Designing a minibinder against a bacterial gamma-glutamylcyclotransferase AIG2-like domain-containing protein

Target sequence: MPNLFSYGTLQKEQVQLETFGRILKGKKDFLSDYRIRMLEITDPEVLRKSGEKYHPMLEFSGNQEDEVEGVLLEVTEKEILQADAYEVDDYQRIEITFKSGNKGFIYVGK

Starting binder: SEIKELVDELMEEFDEAIEEGETLEEVIERARDVLFERMEELRGKYSEDFLEAYIAALLRRLYERWGEDPEYERVFKVLKRILSTNYAPGLFR

Predicted complex (target, then binder):
């Protein structure tokens, strides 16, 4: 089963239930050499009025002191395709090795 | 559930606002307007946690309605970007 890394909202059981219809099995892990960057959204088609909006995005920093704590969620291949479909098109999914040595997927900017 | 009822209501609002024979661009414009109006109302009434769960449920329904149809998938793409940008940034992170 693939693993999908969550550092935020996908860890919430209610979000998992509404998205996938089940609570996911997860293990705590750390993503090395990455930091969370807040990406500014400027697309007028999707912005409400004069709002400045920012998305969290994983960014490779190359700094060994940078790490992101999160949870590796065990998902099915179907469920990861659902997540791909619901994620905005600005992101792509890549596989990496986490601090534990486990492999899993993260969403990063294109 | 309350989430299902609210999602059903919004899906009905889309159906009521979108007229037969409209172009894809007209459908997108109407769907955008309906979504913004409803989400602003809900944002004033419900907690952030509730809205996150609501949006997760809504994305499934929007995907079923428009996302699997190549002719209309752009409606889904616009609506999910609005939800992600304005109401639930990083929902799947």
């Amino acid at each position: 089963m693939p693993n999908l890394f969550s550092y935020g909202t996908l860890q919430k059981e209610q979000v998992q239930l509404e998205t996938f219809g089940r609570i996911l099995k997860g293990k705590k892990d750390f993503l090395s050499d990455y930091r969370i960057r807040m990406l500014e959204i400027t697309d007028p088609e999707v912005l409400r009025k004069s709002g400045e909006k920012y998305h969290p995005m994983l960014e490779f920093s190359g700094n060994q002191e940078d790490e992101v704590e999160g949870v590796l969620l065990e998902v099915t291949e179907k469920e990861i395709l659902q997540a791909d479909a619901y994620e905005v098109d600005d992101y792509q999914r890549i596989e990496i090795t986490f601090k534990s040595g486990n492999k899993g997927f993260i969403y990063v900017g294109k | 559930s309350e989430i299902k009822e609210l999602v059903d209501e919004l899906m009905e609002e889309f159906d009521e606002a979108i007229e037969e024979g409209e172009t894809l661009e007209e459908v997108i414009e109407r769907a955008r307007d309906v979504l913004f109006e409803r989400m602003e109302e809900l944002r004033g009434k419900y907690s952030e946690d509730f809205l996150e769960a609501y949006i997760a449920a809504l994305l499934r329904r929007l995907y079923e309605r428009w996302g699997e149809d190549p002719e209309y998938e752009r409606v889904f793409k616009v609506l999910k970007r609005i939800l992600s940008t304005n109401y639930a940034p990083g929902l799947f992170r």

All structures and outcomes here are computed predictions, with no experiment behind them.

1. A53E was predicted to bind far worse than the starting design, the first incumbent. In the binder's third helix, Ala53 had rested against the target's Gln14, and glutamate did too. A longer, charged side chain may have been unwelcome so near the target's Glu18, though the contacts alone did not explain so large a drop.

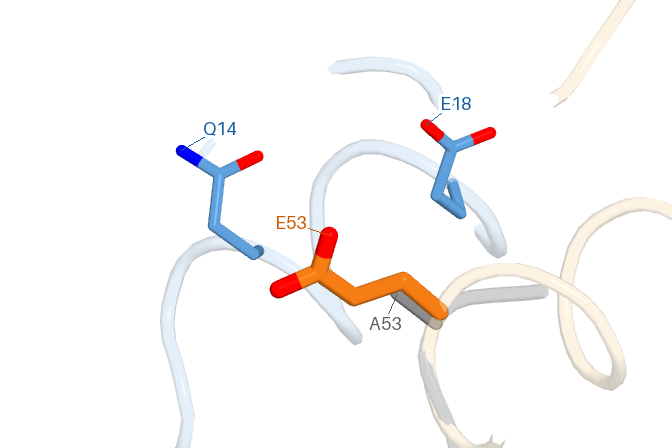
A53E beside target Gln14 and Glu18, with the old side chain gray, the new one orange and target residues blue. These views use one predicted model apiece and draw its polar contacts as dashes; a bond that most other predictions lack is treated as absent in the text.

2. R81Y scored about level with the incumbent. Arg81, in the binder's fourth helix, had formed salt bridges with target Asp43 and Asp90 while packing on Val46 and Val88. Tyrosine kept the packing and hydrogen-bonded to Asp90, which perhaps made up for the lost charge pairing.

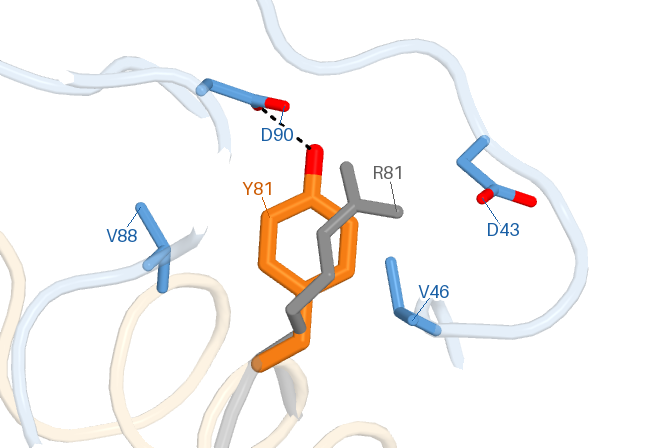
R81Y with target Asp43, Val46, Val88 and Asp90.

3. R60K left predicted binding essentially unchanged. Arg60, in the binder's third helix, had donated a hydrogen bond to the backbone of target Glu18. The shorter lysine only grazed the target's Glu18, Thr19 and Tyr86, so that bond appeared dispensable.

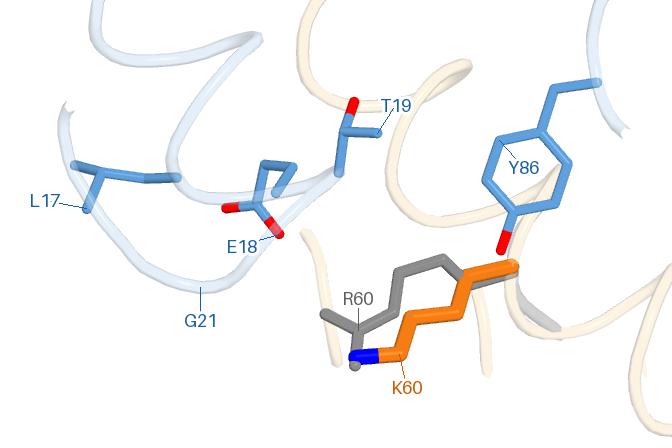
R60K near target Glu18, Thr19 and Tyr86.

4. R81M scored neither clearly above nor below the incumbent. Methionine kept the binder's packing on target Val46 and Val88 but made no polar contact with either aspartate. Taken with the tyrosine mutant, this suggested that the position needed no charge, and that covering the valines might be enough.

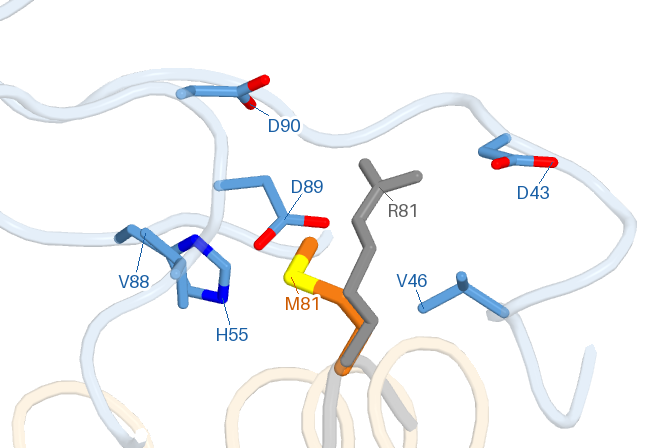
R81M among target Asp43, Val46, Val88 and Asp90.

5. A53Q+S84L was predicted to bind worse than the incumbent. The binder's Gln53 lay against target Gln14, as alanine had. In the fourth helix, Leu84 kept serine's backbone hydrogen bond to target His55 and added packing on Val88, which binder Arg81 stopped touching. This mutant alone could not show which mutation was responsible.

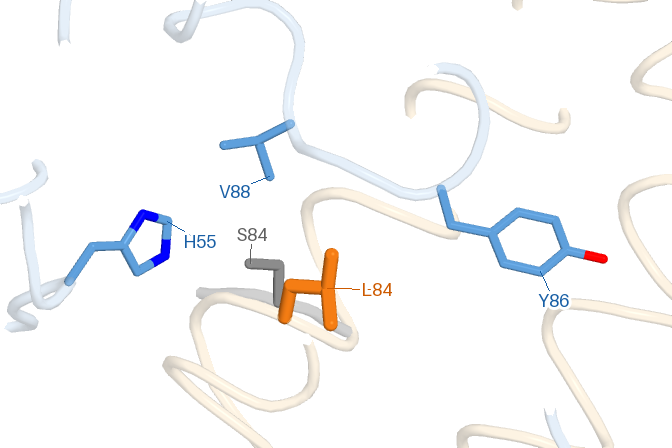
S84L with target His55, Tyr86 and Val88.

6. K77Q made no real difference to predicted binding. Lys77, in the binder's fourth helix, had packed against target Asp89 and formed a salt bridge with it, whereas neutral glutamine hardly reached it. Binder Lys80 also paired with that aspartate, which may have made Lys77 redundant.

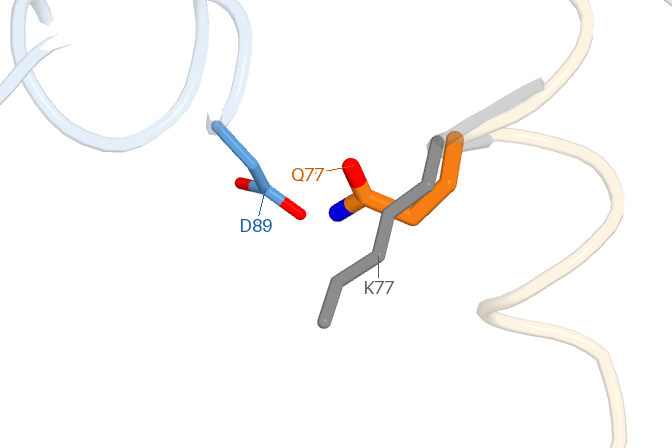
K77Q next to target Asp89.

7. S84L on its own scored on a par with the incumbent. Leucine again kept the backbone bond to target His55 and took over the Val88 contact from binder Arg81, apparently a swap with no net gain. That pointed to A53Q as the likelier cause of the earlier pair's decline. Since neutral glutamine and charged glutamate both appeared in poorer mutants, size looked like part of the problem at binder position 53.

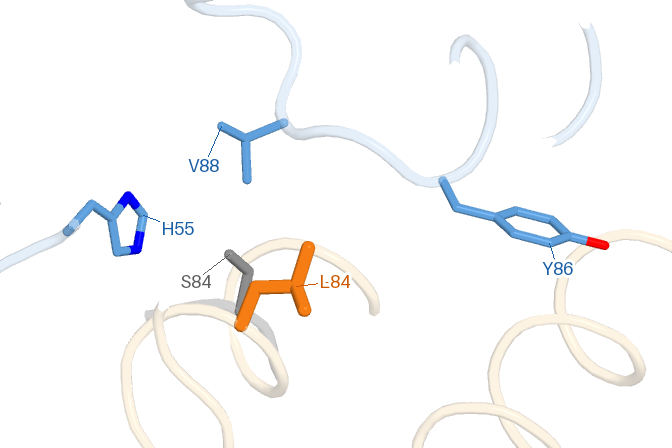
S84L alongside target His55, Tyr86 and Val88.

8. A56Q fell far below the incumbent. Ala56, in the binder's third helix, had packed on target Glu18. Glutamine reached Val15 and Thr19 as well, hydrogen-bonding to the latter, but binder Ser84 lost its bond to target His55 and binder Leu91 left target Thr9. The extra bulk probably disturbed how the binder sat, outweighing the new contacts.

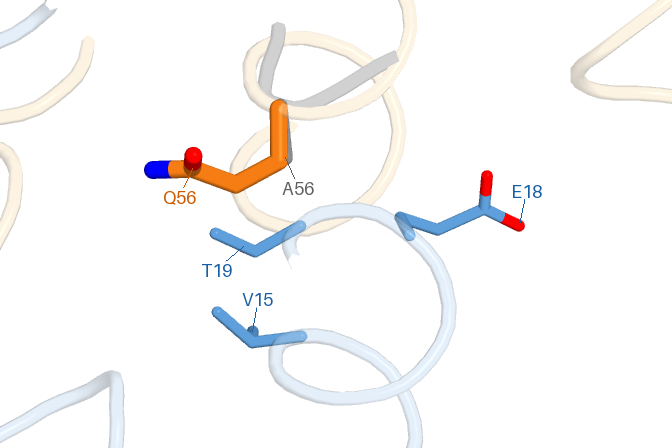
A56Q against target Val15, Glu18 and Thr19.

9. With A56G, the binder was predicted to bind worse than the incumbent. Lacking alanine's methyl group, it only brushed target Glu18 and Thr19, and glycine also tends to destabilize helices. Both a larger and a smaller residue had now fared poorly, suggesting a snug site suited to alanine.

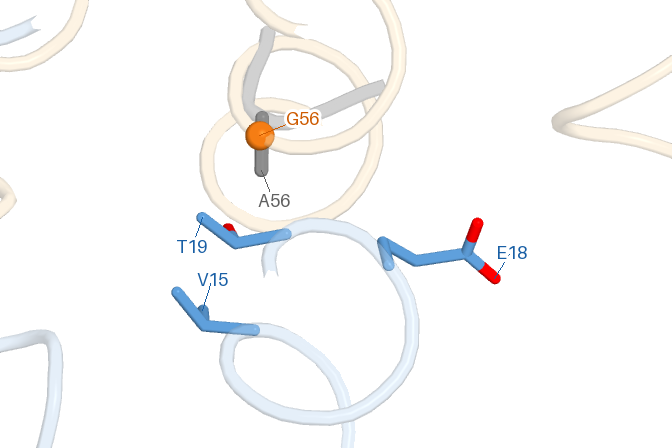
A56G facing target Val15, Glu18 and Thr19.

10. N86A scored above the incumbent and replaced it. Asn86, at the end of the binder's fourth helix, had hydrogen-bonded to the backbone of target Val46, while alanine made only glancing contact with the target's Ile41, Val46, Ser50 and Lys53. Binder Pro89 now packed on target His55, and binder Lys77 let go of target Asp89. A smaller, helix-friendly residue may have let this end settle better, though the contacts offered no clear explanation.

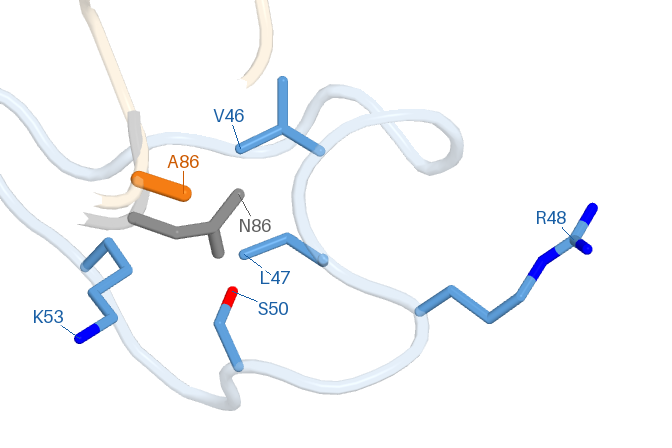
N86A near target Val46, Ser50 and Lys53.

11. R32Y+F36W was predicted to bind about as well as the new incumbent. Both mutations were in the binder's second helix. Arg32 had bonded to the backbone of target Glu45 while sitting near the like-charged Arg48, and tyrosine instead packed on Glu45 and hydrogen-bonded to it. Trp36 leaned on target Lys49 just as phenylalanine had in the incumbent. Together, removing a possible repulsion and enlarging a ring brought no evident benefit.

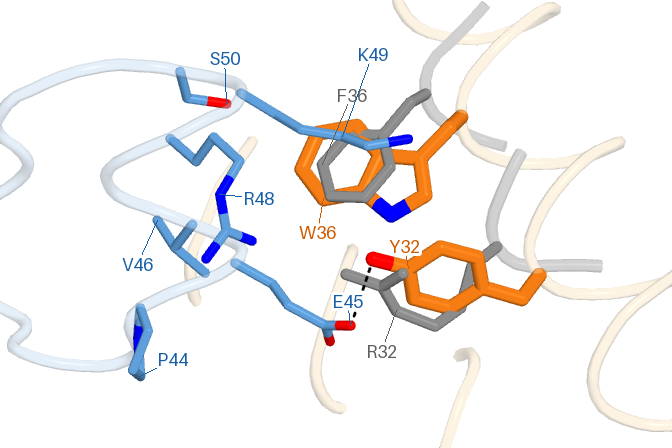
R32Y and F36W with target Glu45, Arg48 and Lys49.

12. Y63F roughly tied with the incumbent. In the binder's third helix, both aromatic residues packed on target Ala85 and Tyr86. The ring seemed to supply the contact, with little help from the hydroxyl.

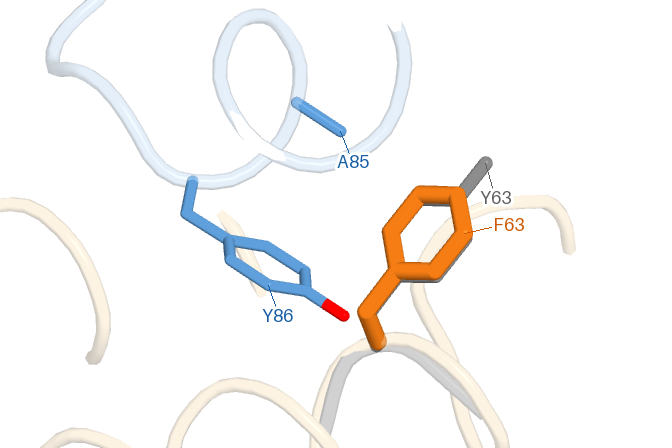
Y63F against target Ala85 and Tyr86.

13. K80Q+L91P scored far below the incumbent. Lys80, in the binder's fourth helix, had bonded to the backbone of target Ala85 and Glu87 and paired with Asp89. Glutamine lost these links and bonded to the backbone of target Tyr86. In the binder's tail, Leu91 had packed on target Thr9 and Val15 and made a backbone hydrogen bond with Leu10. Proline, which has no amide hydrogen, shifted to the target's Tyr7 and Pro56, while binder Phe92 took over the Leu10 bond. The tail seemed to have slipped out of register, but either mutation could have caused the drop.

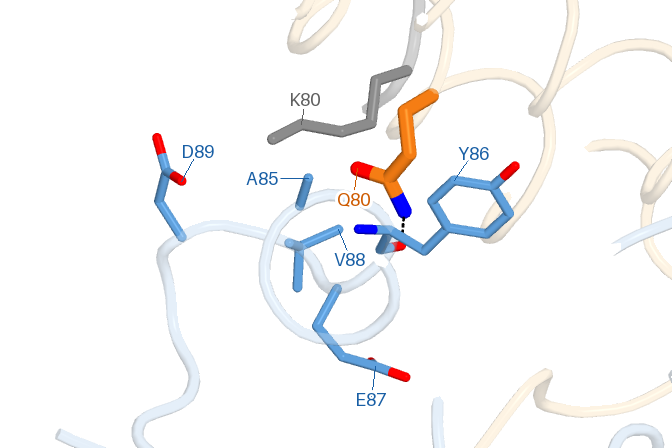
K80Q with target Ala85, Tyr86, Glu87, Val88 and Asp89.

14. R93Q was predicted to bind better and became the incumbent, with N86A retained. The binder's last residue kept its backbone hydrogen bonds to target Ser6, Tyr7 and Gly8. Arginine's salt bridge with target Glu87 and bonds to Pro56 and Tyr91 gave way to glutamine's hydrogen bonds with Tyr7 and Glu87, plus added packing on Tyr107. A shorter, neutral amide plausibly fitted among these tyrosines at a lower cost in shed water.

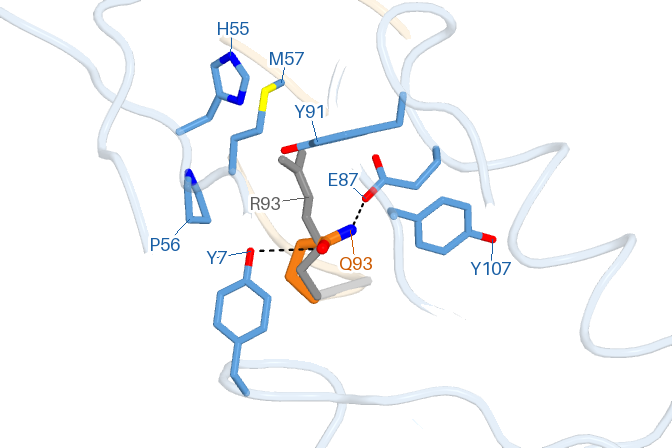
R93Q among target Tyr7, Pro56, Glu87, Tyr91 and Tyr107.

15. K80I came out about even with the incumbent. Isoleucine kept the binder's packing on target Tyr86 but gave up lysine's bonds to the target backbone and its salt bridge with Asp89. Those polar links therefore looked optional, making L91P the stronger suspect in the earlier pair, although proline was never tried alone.

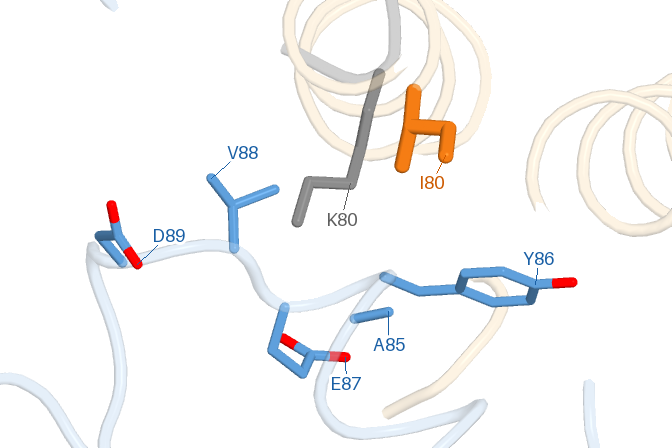
K80I beside target Ala85, Tyr86, Glu87 and Asp89.

16. R43T+T85Y scored above the incumbent and was kept. In the binder's second helix, Arg43 had sat near the like-charged target Lys49, and threonine made no lasting contact. In the fourth helix, Thr85 had packed only on target Ile41, whereas tyrosine also covered Val46, His55, Val88 and Asp90 and hydrogen-bonded to Asp90. Filling this partly hydrophobic patch and relieving repulsion could each have helped, and neither mutation was tried separately.

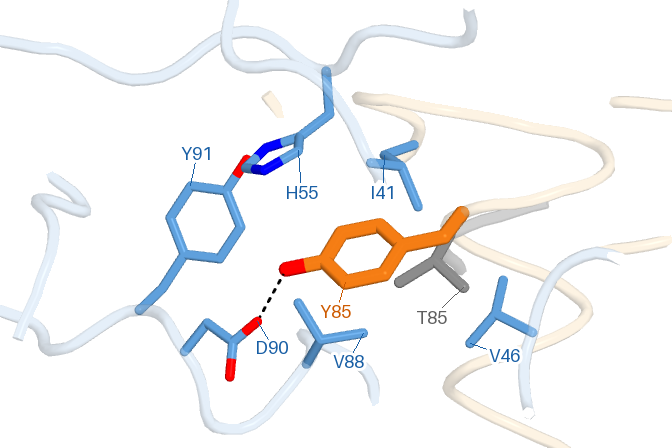
T85Y with target Ile41, Val46, His55, Val88 and Asp90.

The best design carried R43T+T85Y+N86A+R93Q. It was predicted to bind far better than the start, and its interface was modelled with confidence.

Final binder: SEIKELVDELMEEFDEAIEEGETLEEVIERARDVLFERMEELTGKYSEDFLEAYIAALLRRLYERWGEDPEYERVFKVLKRILSYAYAPGLFQ

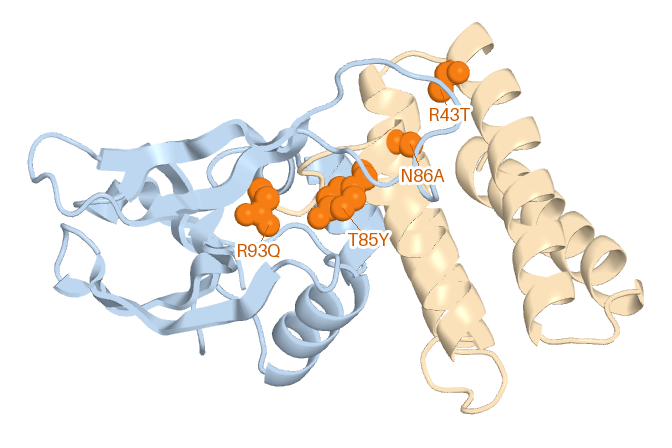
The final complex, with the target pale blue, the binder pale orange and side chains changed from the start as orange spheres.

Overall, the predictions favored a binder whose tail bonded through its backbone to target Ser6, Tyr7 and Gly8, with glutamine rather than arginine at position 93. Binder Leu91 and Phe92 supplied hydrophobic packing on target Val15, Thr19 and Tyr86. In the fourth helix, they favored alanine at 86 and, as a pair, tyrosine at 85 over the target's Ile41, Val46 and Val88 with neutral threonine at 43 in the second helix. Alanine was preferred at binder positions 53 and 56, facing the target helix that bears Gln14 and Glu18.

Either aromatic residue served at binder position 63, and the charges at 77, 80 and 81 could each be given up individually at little predicted cost. The changes to avoid were longer side chains at 53 or 56, glycine at 56 and, probably, proline at 91.